# Reading the interface of a minibinder for PHLOEM PROTEIN 2-LIKE A9-like

The target, the rosid protein PHLOEM PROTEIN 2-LIKE A9-like or one domain of it: MSIRPHHEAVPAELEMQKDPVMSWVLKPRALNIVWGNDPRYWKMPVGKEDPAELLQVCWLEVTGSINDPQMVKGKTYEISFEVEMKEDAFGWNGSSVFMLAKAGKRGTYKGQKITLSDNKDGNRKRITIDKRFEVQNDNHDNTLYFGLYEVWSGRWKGGLLIYQAKVSQTSSNHN

The starting binder, 68 residues long: MILKIEELPQNHWLNVDGEWLAALAYPEEIDGEEKYVLAIQDRTGNRLRIPISDTVNIDDAYKLLKEQ

Co-folded model of the target and the binder:
């Protein structure tokens, strides 16, 4: 029996935290990863603290969703990925990587271009990529969908480690 | 199978004739006009990008992918 080639998010790998703010931590197995179960393209982690390793793809798409009634209308949420570029990371210079998010299946994606770079000096450092997002109230479906995307260029890229995604409630107060 | 652009799966559970595909539709400027593009890729890395209207026949797109 062949394994399904896309990695499907395992709900038990999502962890909710309430302190200091409400947040949801998605370890790599809690993310949907295109081709993530194909060992030519990804190495999925064994331990809970191990990252998912992108060996090589031309279609980068890593997504998550939060369907939790504790996501409250009018609050702002910050979405982040903790990643690392390996010593031999390649194909990122000149590639336009986007972080996209929406509330509700019929909602409109908001996006931010992010910069990832090949690792020229061999120094590995975990970095945080973030984007502020507001949950919108005009959908009956308040599921937050988000992801990291590079599906346009056709360029092969690899050497990316993904440790987790995190969705954190932030203050929307002004004054 | 004919799908509206907004019905395309967000995360790749698209299966045509037993083959899993990555697929995404997105707007792109082509020749000064905004058009939607369908990008698809099979498990072996074959890619197709085609302009589409408000709908797409996924079976036709898959056939084009396999013919190249």
């Amino acid at each position: 029996m062949s394994i399904r080639p896309h990695h499907e998010a395992v709900p038990a790998e999502l962890e909710m935290q309430k302190d200091p703010v409400m947040s949801w931590v998605l370890k790599p197995r809690a993310l949907n990863i295109v081709w993530g179960n194909d060992p030519r393209y990804w190495k999925m982690p064994v331990g809970k603290e191990d990252p998912a390793e992108l060996l090589q793809v031309c279609w980068l798409e890593v997504t998550g969703s939060i369907n939790d009634p504790q996501m409250v209308k009018g609050k702002t949420y910050e979405i982040s990925f903790e990643v690392e570029m390996k010593e031999d990371a390649f194909g990122w210079n000149g590639s336009s990587v986007f972080m996209l998010a929406k509330a509700g299946k019929r909602g409109t994606y908001k996006g931010q271009k992010i910069t990832l770079s090949d690792n020229k000096d061999g120094n590995r450092k975990r970095i945080t990529i973030d984007k502020r997002f507001e949950v919108q109230n005009d959908n009956h479906d308040n599921t937050l969908y988000f992801g990291l995307y590079e599906v346009w260029s056709g360029r092969w890229k690899g050497g990316l480690l993904i440790y987790q995604a995190k969705v954190s409630q932030t203050s929307s107060n002004h004054n | 199978m004919i799908l509206k652009i907004e019905e395309l799966p967000q995360n790749h559970w698209l299966n045509v004739d037993g083959e899993w595909l990555a697929a995404l539709a997105y707007p792109e400027e082509i020749d000064g006009e905004e058009k939607y593009v369908l990008a698809i890729q099979d498990r072996t890395g074959n890619r197709l990008r085609i302009p589409i209207s408000d709908t797409v026949n996924i079976d036709d797109a898959y056939k084009l992918l396999k013919e190249q």

The target site combines strand residues, including E61, T63, K102, Y145 and Y149, with several loops. These supply the N-terminal R4, P5, H6 and E8, the charged D38 and R40, and the aromatic W35, W59, Y109 and W152. The binder meets this surface with its own loops and strands 2 to 4.

All structures and outcomes here are computed, so each verdict rests on a predicted interface and none on an experiment. Each variant is made from the running best and compared with it, and its substitutions carry forward only if it comes out ahead.

## 1. Position 12

What happens with H to R at position 12, in a binder loop?

The prediction is essentially unchanged. Histidine lies against target E61 and hydrogen-bonds to it, whereas arginine only grazes target H6 and E61. The hydrogen bond appears dispensable, and the positive charge yields no steady salt bridge.

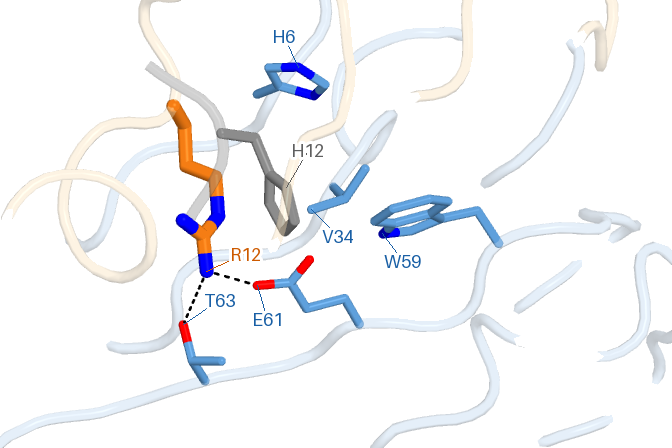
H to R at position 12, with the old side chain gray, the new one orange, and target residues including H6 and E61 blue. Throughout, dashed lines are the polar contacts of just the one model drawn; a bond that most other predictions lack is treated as absent in the text.

## 2. Position 9

How does P to E at loop position 9 fare?

It is predicted to strengthen binding and joins the running best. Proline has no consistent target contact, while glutamate lightly touches target K102 and Y109. Binder R47 also gains a hydrogen bond to the backbone of target W152. A negative charge near lysine may help, as may freeing the loop from proline's constraint.

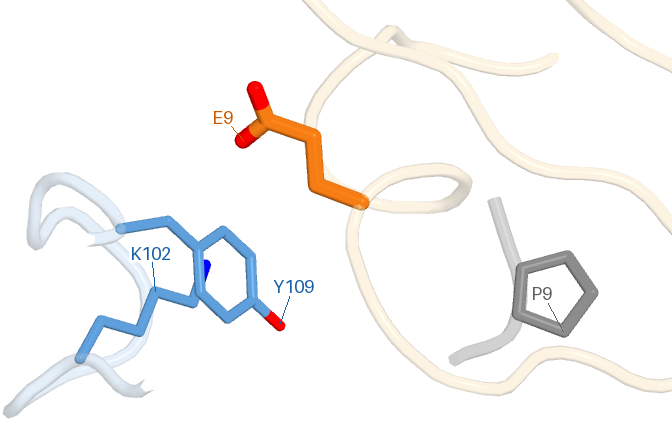
P to E at position 9 near target K102 and Y109, with the old binder laid onto the new pose.

## 3. Position 41

What follows from Q to L at position 41, in strand 3?

The modelled interface deteriorates sharply. Glutamine rests against target W59, but with leucine the binder cannot be placed reliably. Leucine's branched shape or missing amide could be responsible; an aromatic neighbour does not guarantee that a more hydrophobic residue will fit.

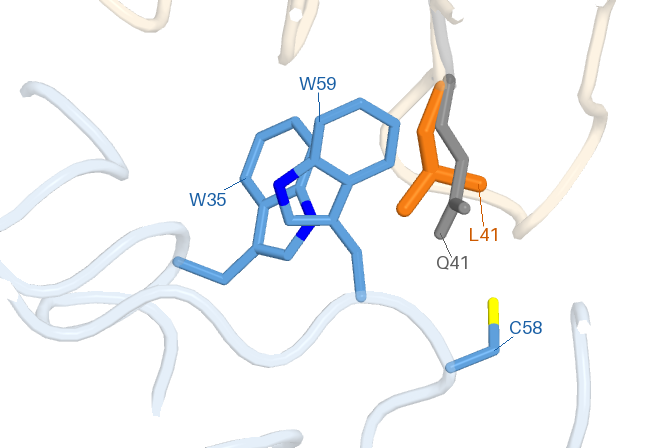
Q to L at position 41, overlaid on the earlier pose beside target W35, C58 and W59.

## 4. Position 26

What does Y to F at position 26, in strand 2, do?

This variant comes out ahead, and F26 is kept. Tyrosine contacts target W152; phenylalanine reaches target L100, Y109 and Y149 as well. Binder L24 adds contacts with target E61 and V151, although binder R47 loses its hydrogen bond to the V151 backbone. Removing the hydroxyl plausibly lets the ring settle into a largely hydrophobic patch.

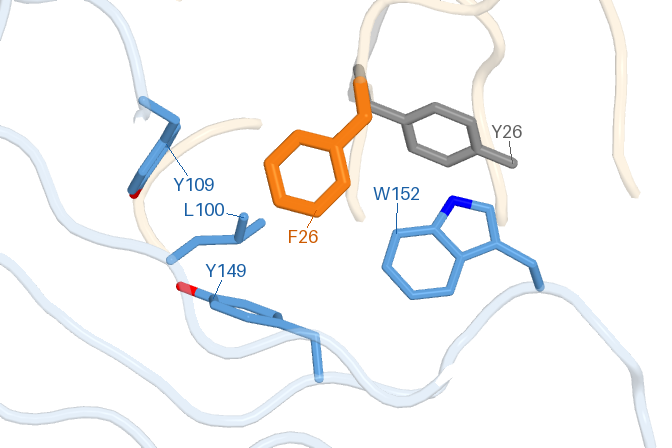
Y to F at position 26 among target L100, Y109, Y149 and W152.

## 5. Position 28

Does E to D at position 28, in strand 2, make a difference?

It is predicted to weaken binding. Glutamate brushes target W152, while the shorter aspartate has no stable contact. Binder L24 loses target E61 and V151, and binder F26 loses target L100, though binder W13 gains target H7. Since the charge is conserved, length or aspartate's poorer fit to strands may matter.

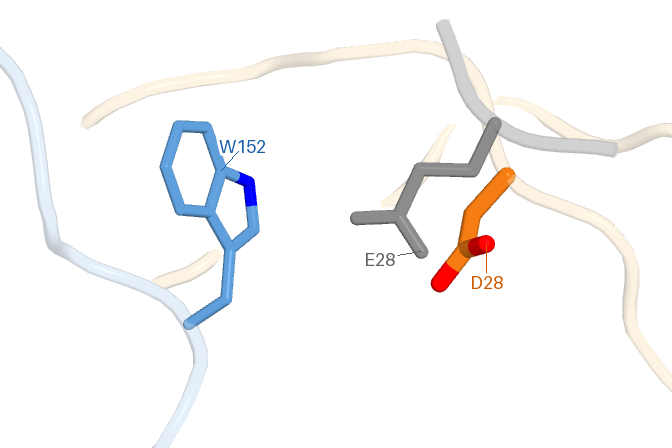
E to D at position 28 beside target W152.

## 6. Position 39

What is the effect of A to L at position 39, in strand 3?

The variant comes out level, so alanine stays. Leucine keeps the contact with target W59 and extends to V151, whose backbone regains its hydrogen bond from binder R47. However, binder L24 loses target E61 and V151, and binder E9 loses a backbone hydrogen bond to target Y109. The gains and losses may cancel.

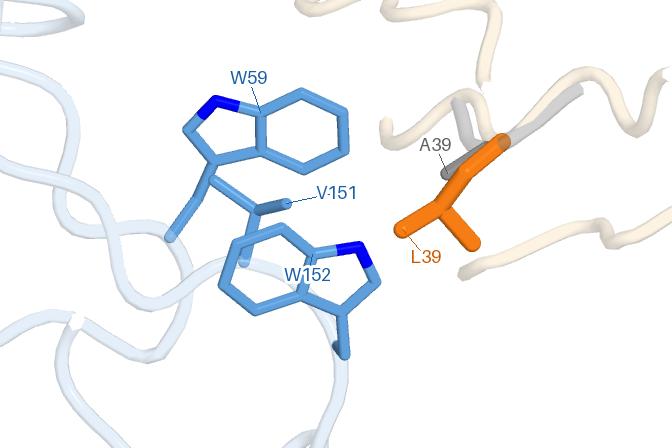
A to L at position 39 with target W59, V151 and W152.

## 7. Position 43

How does the interface respond to R to K at loop position 43?

The modelled interface holds steady. Lysine retains the packing against target W35 and the backbone hydrogen bond to target Y41, and stays near the like-charged target R40. It gives up arginine's contact with target P5 and salt bridge with target D38, suggesting that neither is essential.

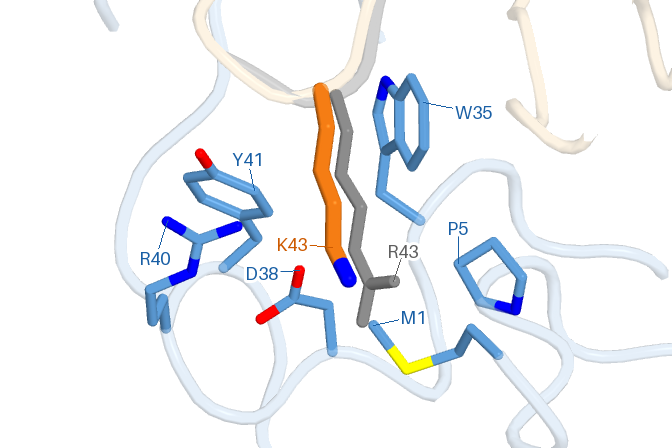
R to K at position 43 near target P5, W35, D38, R40 and Y41.

## 8. Position 12

Where does H to I at position 12 leave the design?

The modelled interface improves, and I12 carries forward. In the running best, histidine no longer has a steady partner. Isoleucine nestles against target H6, E8 and N32, and this compact packing seems to outweigh the loss of binder N11's hydrogen bond to target T63 and binder W13's contact with target V34.

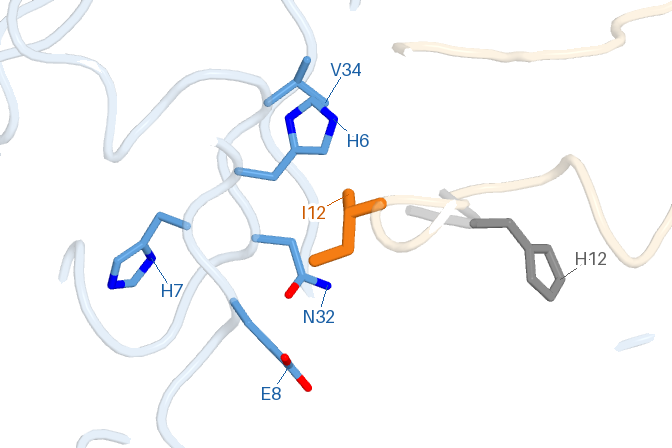
H to I at position 12 near target H6, E8 and N32, with the old binder laid onto the new pose.

## 9. Position 10

What comes of Q to G at loop position 10?

The variant falls far behind in the prediction. Glutamine sits against target T63, whereas glycine only skims target Y145. Binder L24 loses target E61 and V151, and binder F26 loses target L100. New contacts appear, including a salt bridge from binder E6 to target R4, so the more flexible loop may settle into a less favorable arrangement.

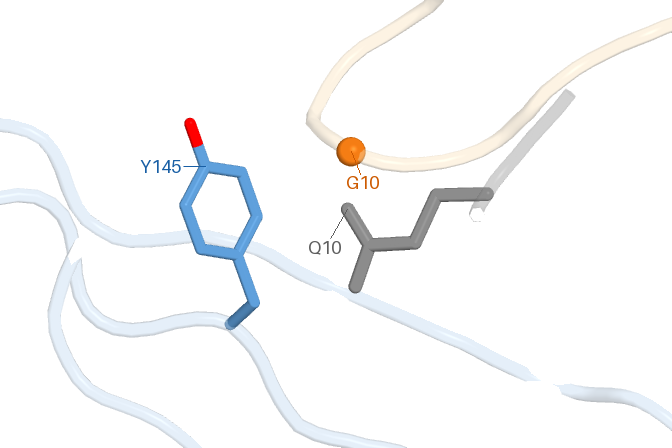
Q to G at position 10 beside target Y145, with the old binder laid onto the new pose.

## 10. Positions 13 and 24

What if W to I at loop position 13 accompanies L to Y at position 24, in strand 2?

Together they are predicted to weaken binding greatly. Binder W13 contacts target R4 and hydrogen-bonds to target E8, while binder L24 fits among target W59, E61, Y149 and V151. The variant has no dependable bound arrangement. Tyrosine might crowd the space leucine fills, but neither substitution is tested alone.

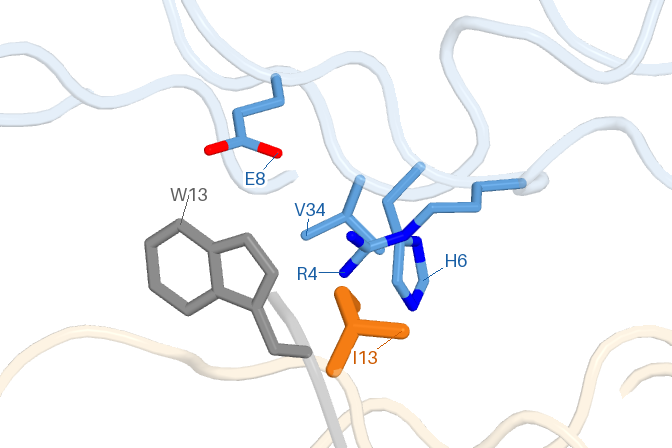
W to I at position 13, overlaid on the earlier pose near target R4, H6, E8 and V34.

## 11. Position 20

How does W to Q at loop position 20 compare?

It comes out far behind. Tryptophan lies against target R4 and P5, and with glutamine the prediction finds no convincing placement for the binder. A smaller polar side chain probably cannot replace the broad ring surface offered to arginine and proline.

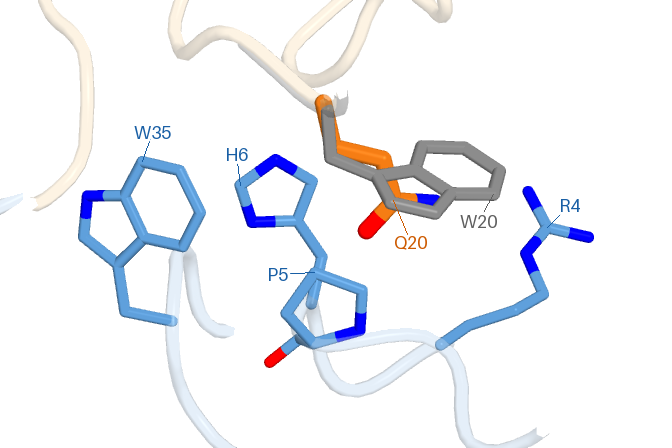
W to Q at position 20, overlaid on the earlier pose with target R4, P5, H6 and W35.

## 12. Position 9

What does E to D at position 9 change?

Predicted binding weakens markedly. Glutamate lies along target Y109; aspartate instead hydrogen-bonds to target N32 and S65 and contacts Y145. Binder E6 and E7 gain salt bridges to target R4 and K105, respectively, but binder L24 and F26 lose some packing. Negative charge alone seems insufficient here, and glutamate's reach may help position the loop.

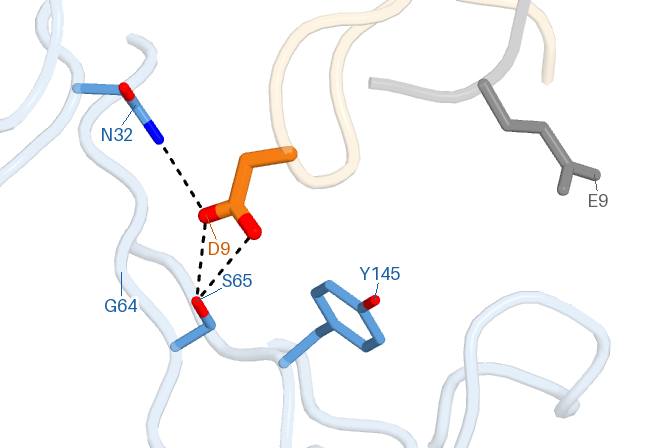
E to D at position 9 near target N32, S65 and Y145, with the old binder laid onto the new pose.

## 13. Positions 42 and 47

What results from D to T at position 42, in strand 3, with R to K at position 47, in strand 4?

The pair finishes about level and is not retained. Either residue at binder position 42 only grazes target W35. Arginine contacts target G154 and hydrogen-bonds to the W152 backbone, while lysine just brushes target S153 and G154. That hydrogen bond seems expendable in this combination.

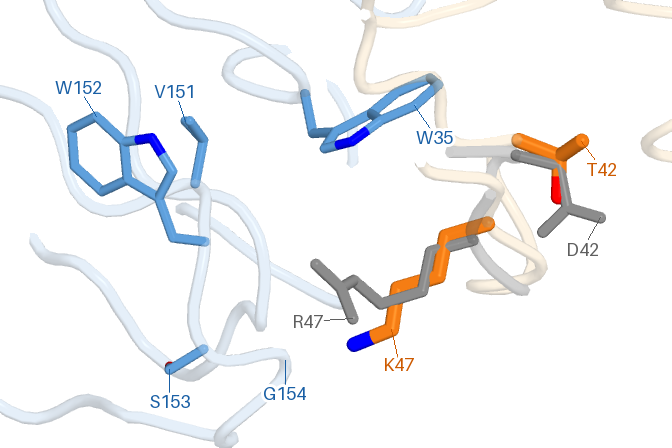
D to T at position 42 and R to K at position 47, with target W35 and V151 through G154.

## 14. Positions 13 and 39

How do W to K at position 13 and A to L at position 39 fare together?

They are predicted to strengthen binding, and both enter the running best. Lysine replaces tryptophan's packing and hydrogen bond with a salt bridge to target E8, despite the nearby positive target R4. Leucine adds target V151 to its W59 contact. Binder W20 gains target W35, while binder L24 and F26 shed some contacts. Leucine alone is neutral in variant 6, but that background differs, so the credit stays with the pair.

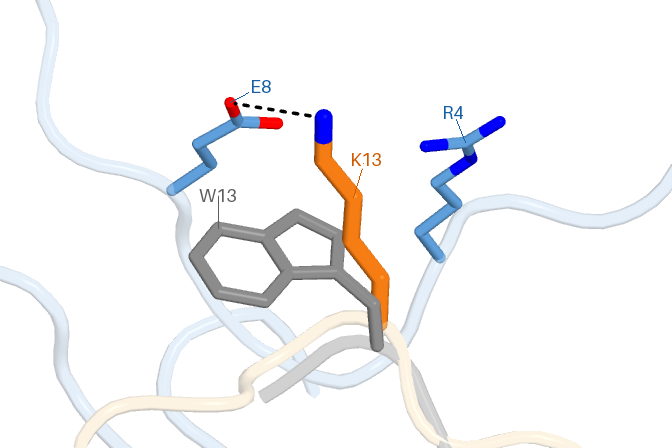
W to K at position 13 beside target R4 and E8.

## 15. Positions 23 and 47

What happens with A to W at position 23, in strand 2, plus R to W at position 47?

The modelled interface deteriorates severely. Alanine scarcely meets target W59, while arginine contacts target G154 and hydrogen-bonds to the V151 backbone. With both tryptophans, the binder's placement is uncertain. Added bulk is a possible cause, though this variant cannot say at which position.

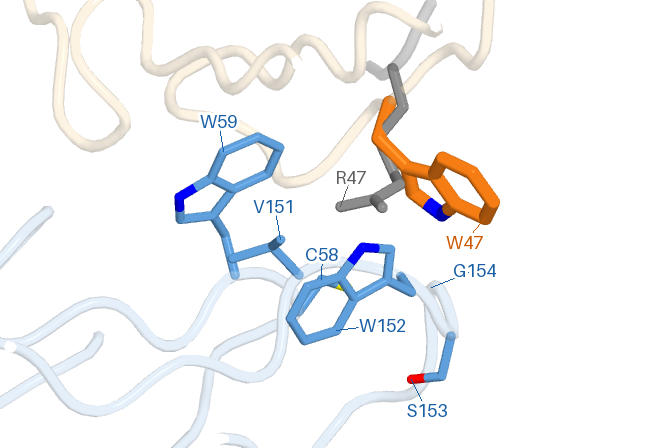
R to W at position 47 with target C58, W59 and V151 through G154.

## 16. Position 47

What does R to W at position 47 do alone?

It too lands far behind in the prediction, with no reliable complex, so this substitution suffices for a large loss. Since lysine is tolerated in variant 13, the target loop from V151 to G154 appears to suit a flexible, positive side chain better than a bulky ring.

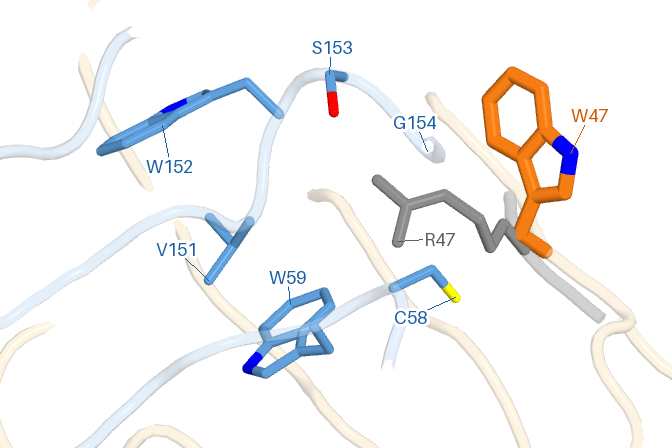
R to W at position 47, overlaid on the earlier pose near target C58, W59, V151 and G154.

## 17. Position 20

What is the outcome of W to L at position 20?

Binding is predicted to weaken substantially. Tryptophan now spans target R4, P5 and W35, and leucine leaves the binder without a well-defined placement. Taken with the glutamine result, this suggests that the large aromatic surface matters beyond simple hydrophobicity.

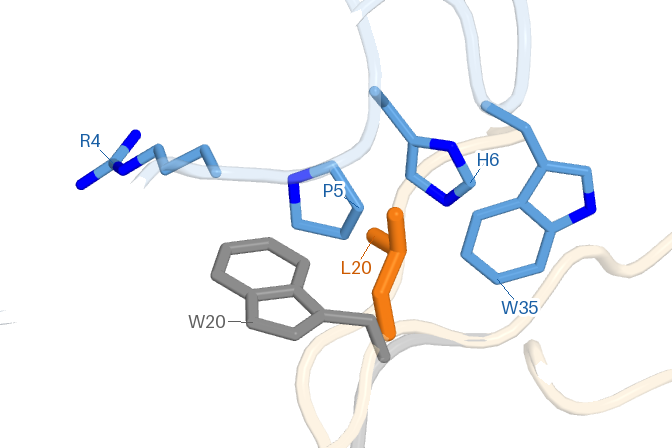
W to L at position 20, overlaid on the earlier pose beside target R4, P5, H6 and W35.

## 18. Position 13

How does K to T at position 13 affect the design?

The prediction hardly moves, and lysine stays. Threonine touches target E8 without a salt bridge, and binder I12 gains target V34. Losing the attraction to target E8 may be offset by removing the repulsion from target R4.

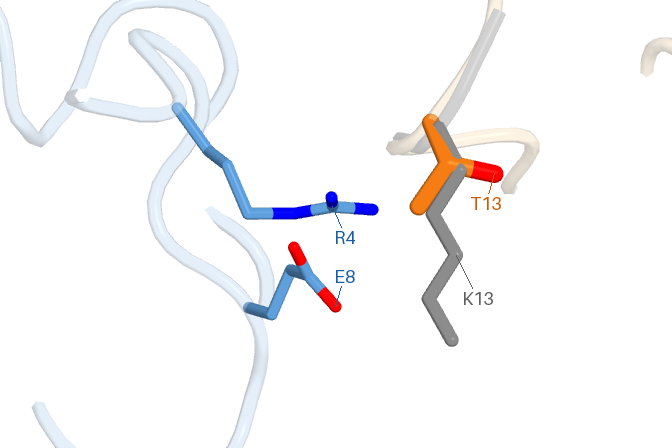
K to T at position 13 with target R4 and E8.

## The overall best

Variant 14 is the overall best, far ahead of the start and with a confidently predicted interface. It carries P to E at position 9, H to I at 12, W to K at 13, Y to F at 26 and A to L at 39.

Its sequence: MILKIEELEQNIKLNVDGEWLAALAFPEEIDGEEKYVLLIQDRTGNRLRIPISDTVNIDDAYKLLKEQ

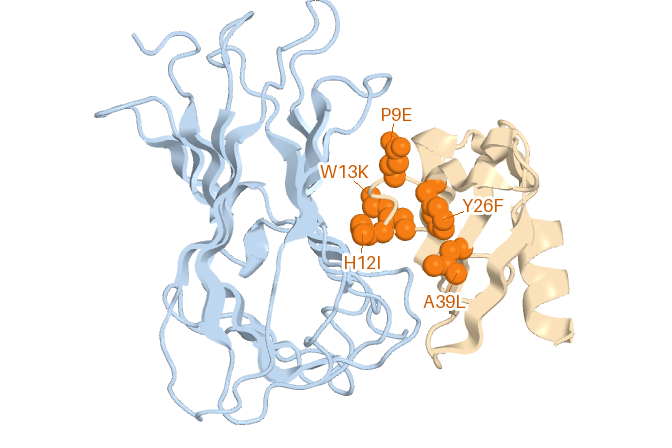
The final complex, with the target pale blue, the binder pale orange and side chains that differ from the start as orange spheres.

## What this target wants from a binder

On the binder's strands, the predictions favor a mostly hydrophobic face. Binder A22, L24, L39 and Q41 cover target W59, and binder F26 meets target W152. Phenylalanine is preferred to tyrosine at 26, and alanine or leucine suits 39, but glutamine is strongly preferred to leucine at 41.

In the binder's loops, they favor tryptophan at 20 against target R4, P5 and W35, and isoleucine at 12 against target H6, E8 and N32. Binder E9 reaches target Y109 and forms a salt bridge with K102, while binder Q10 hydrogen-bonds to the backbone of target G64 and F146. Binder position 13 accepts lysine or threonine, and positions 43 and 47 accommodate either long, positive side chain.

The predictions argue against shortening binder E9 or E28 to aspartate, placing glycine at 10, shrinking W20, putting tryptophan at 47, or combining isoleucine at 13 with tyrosine at 24.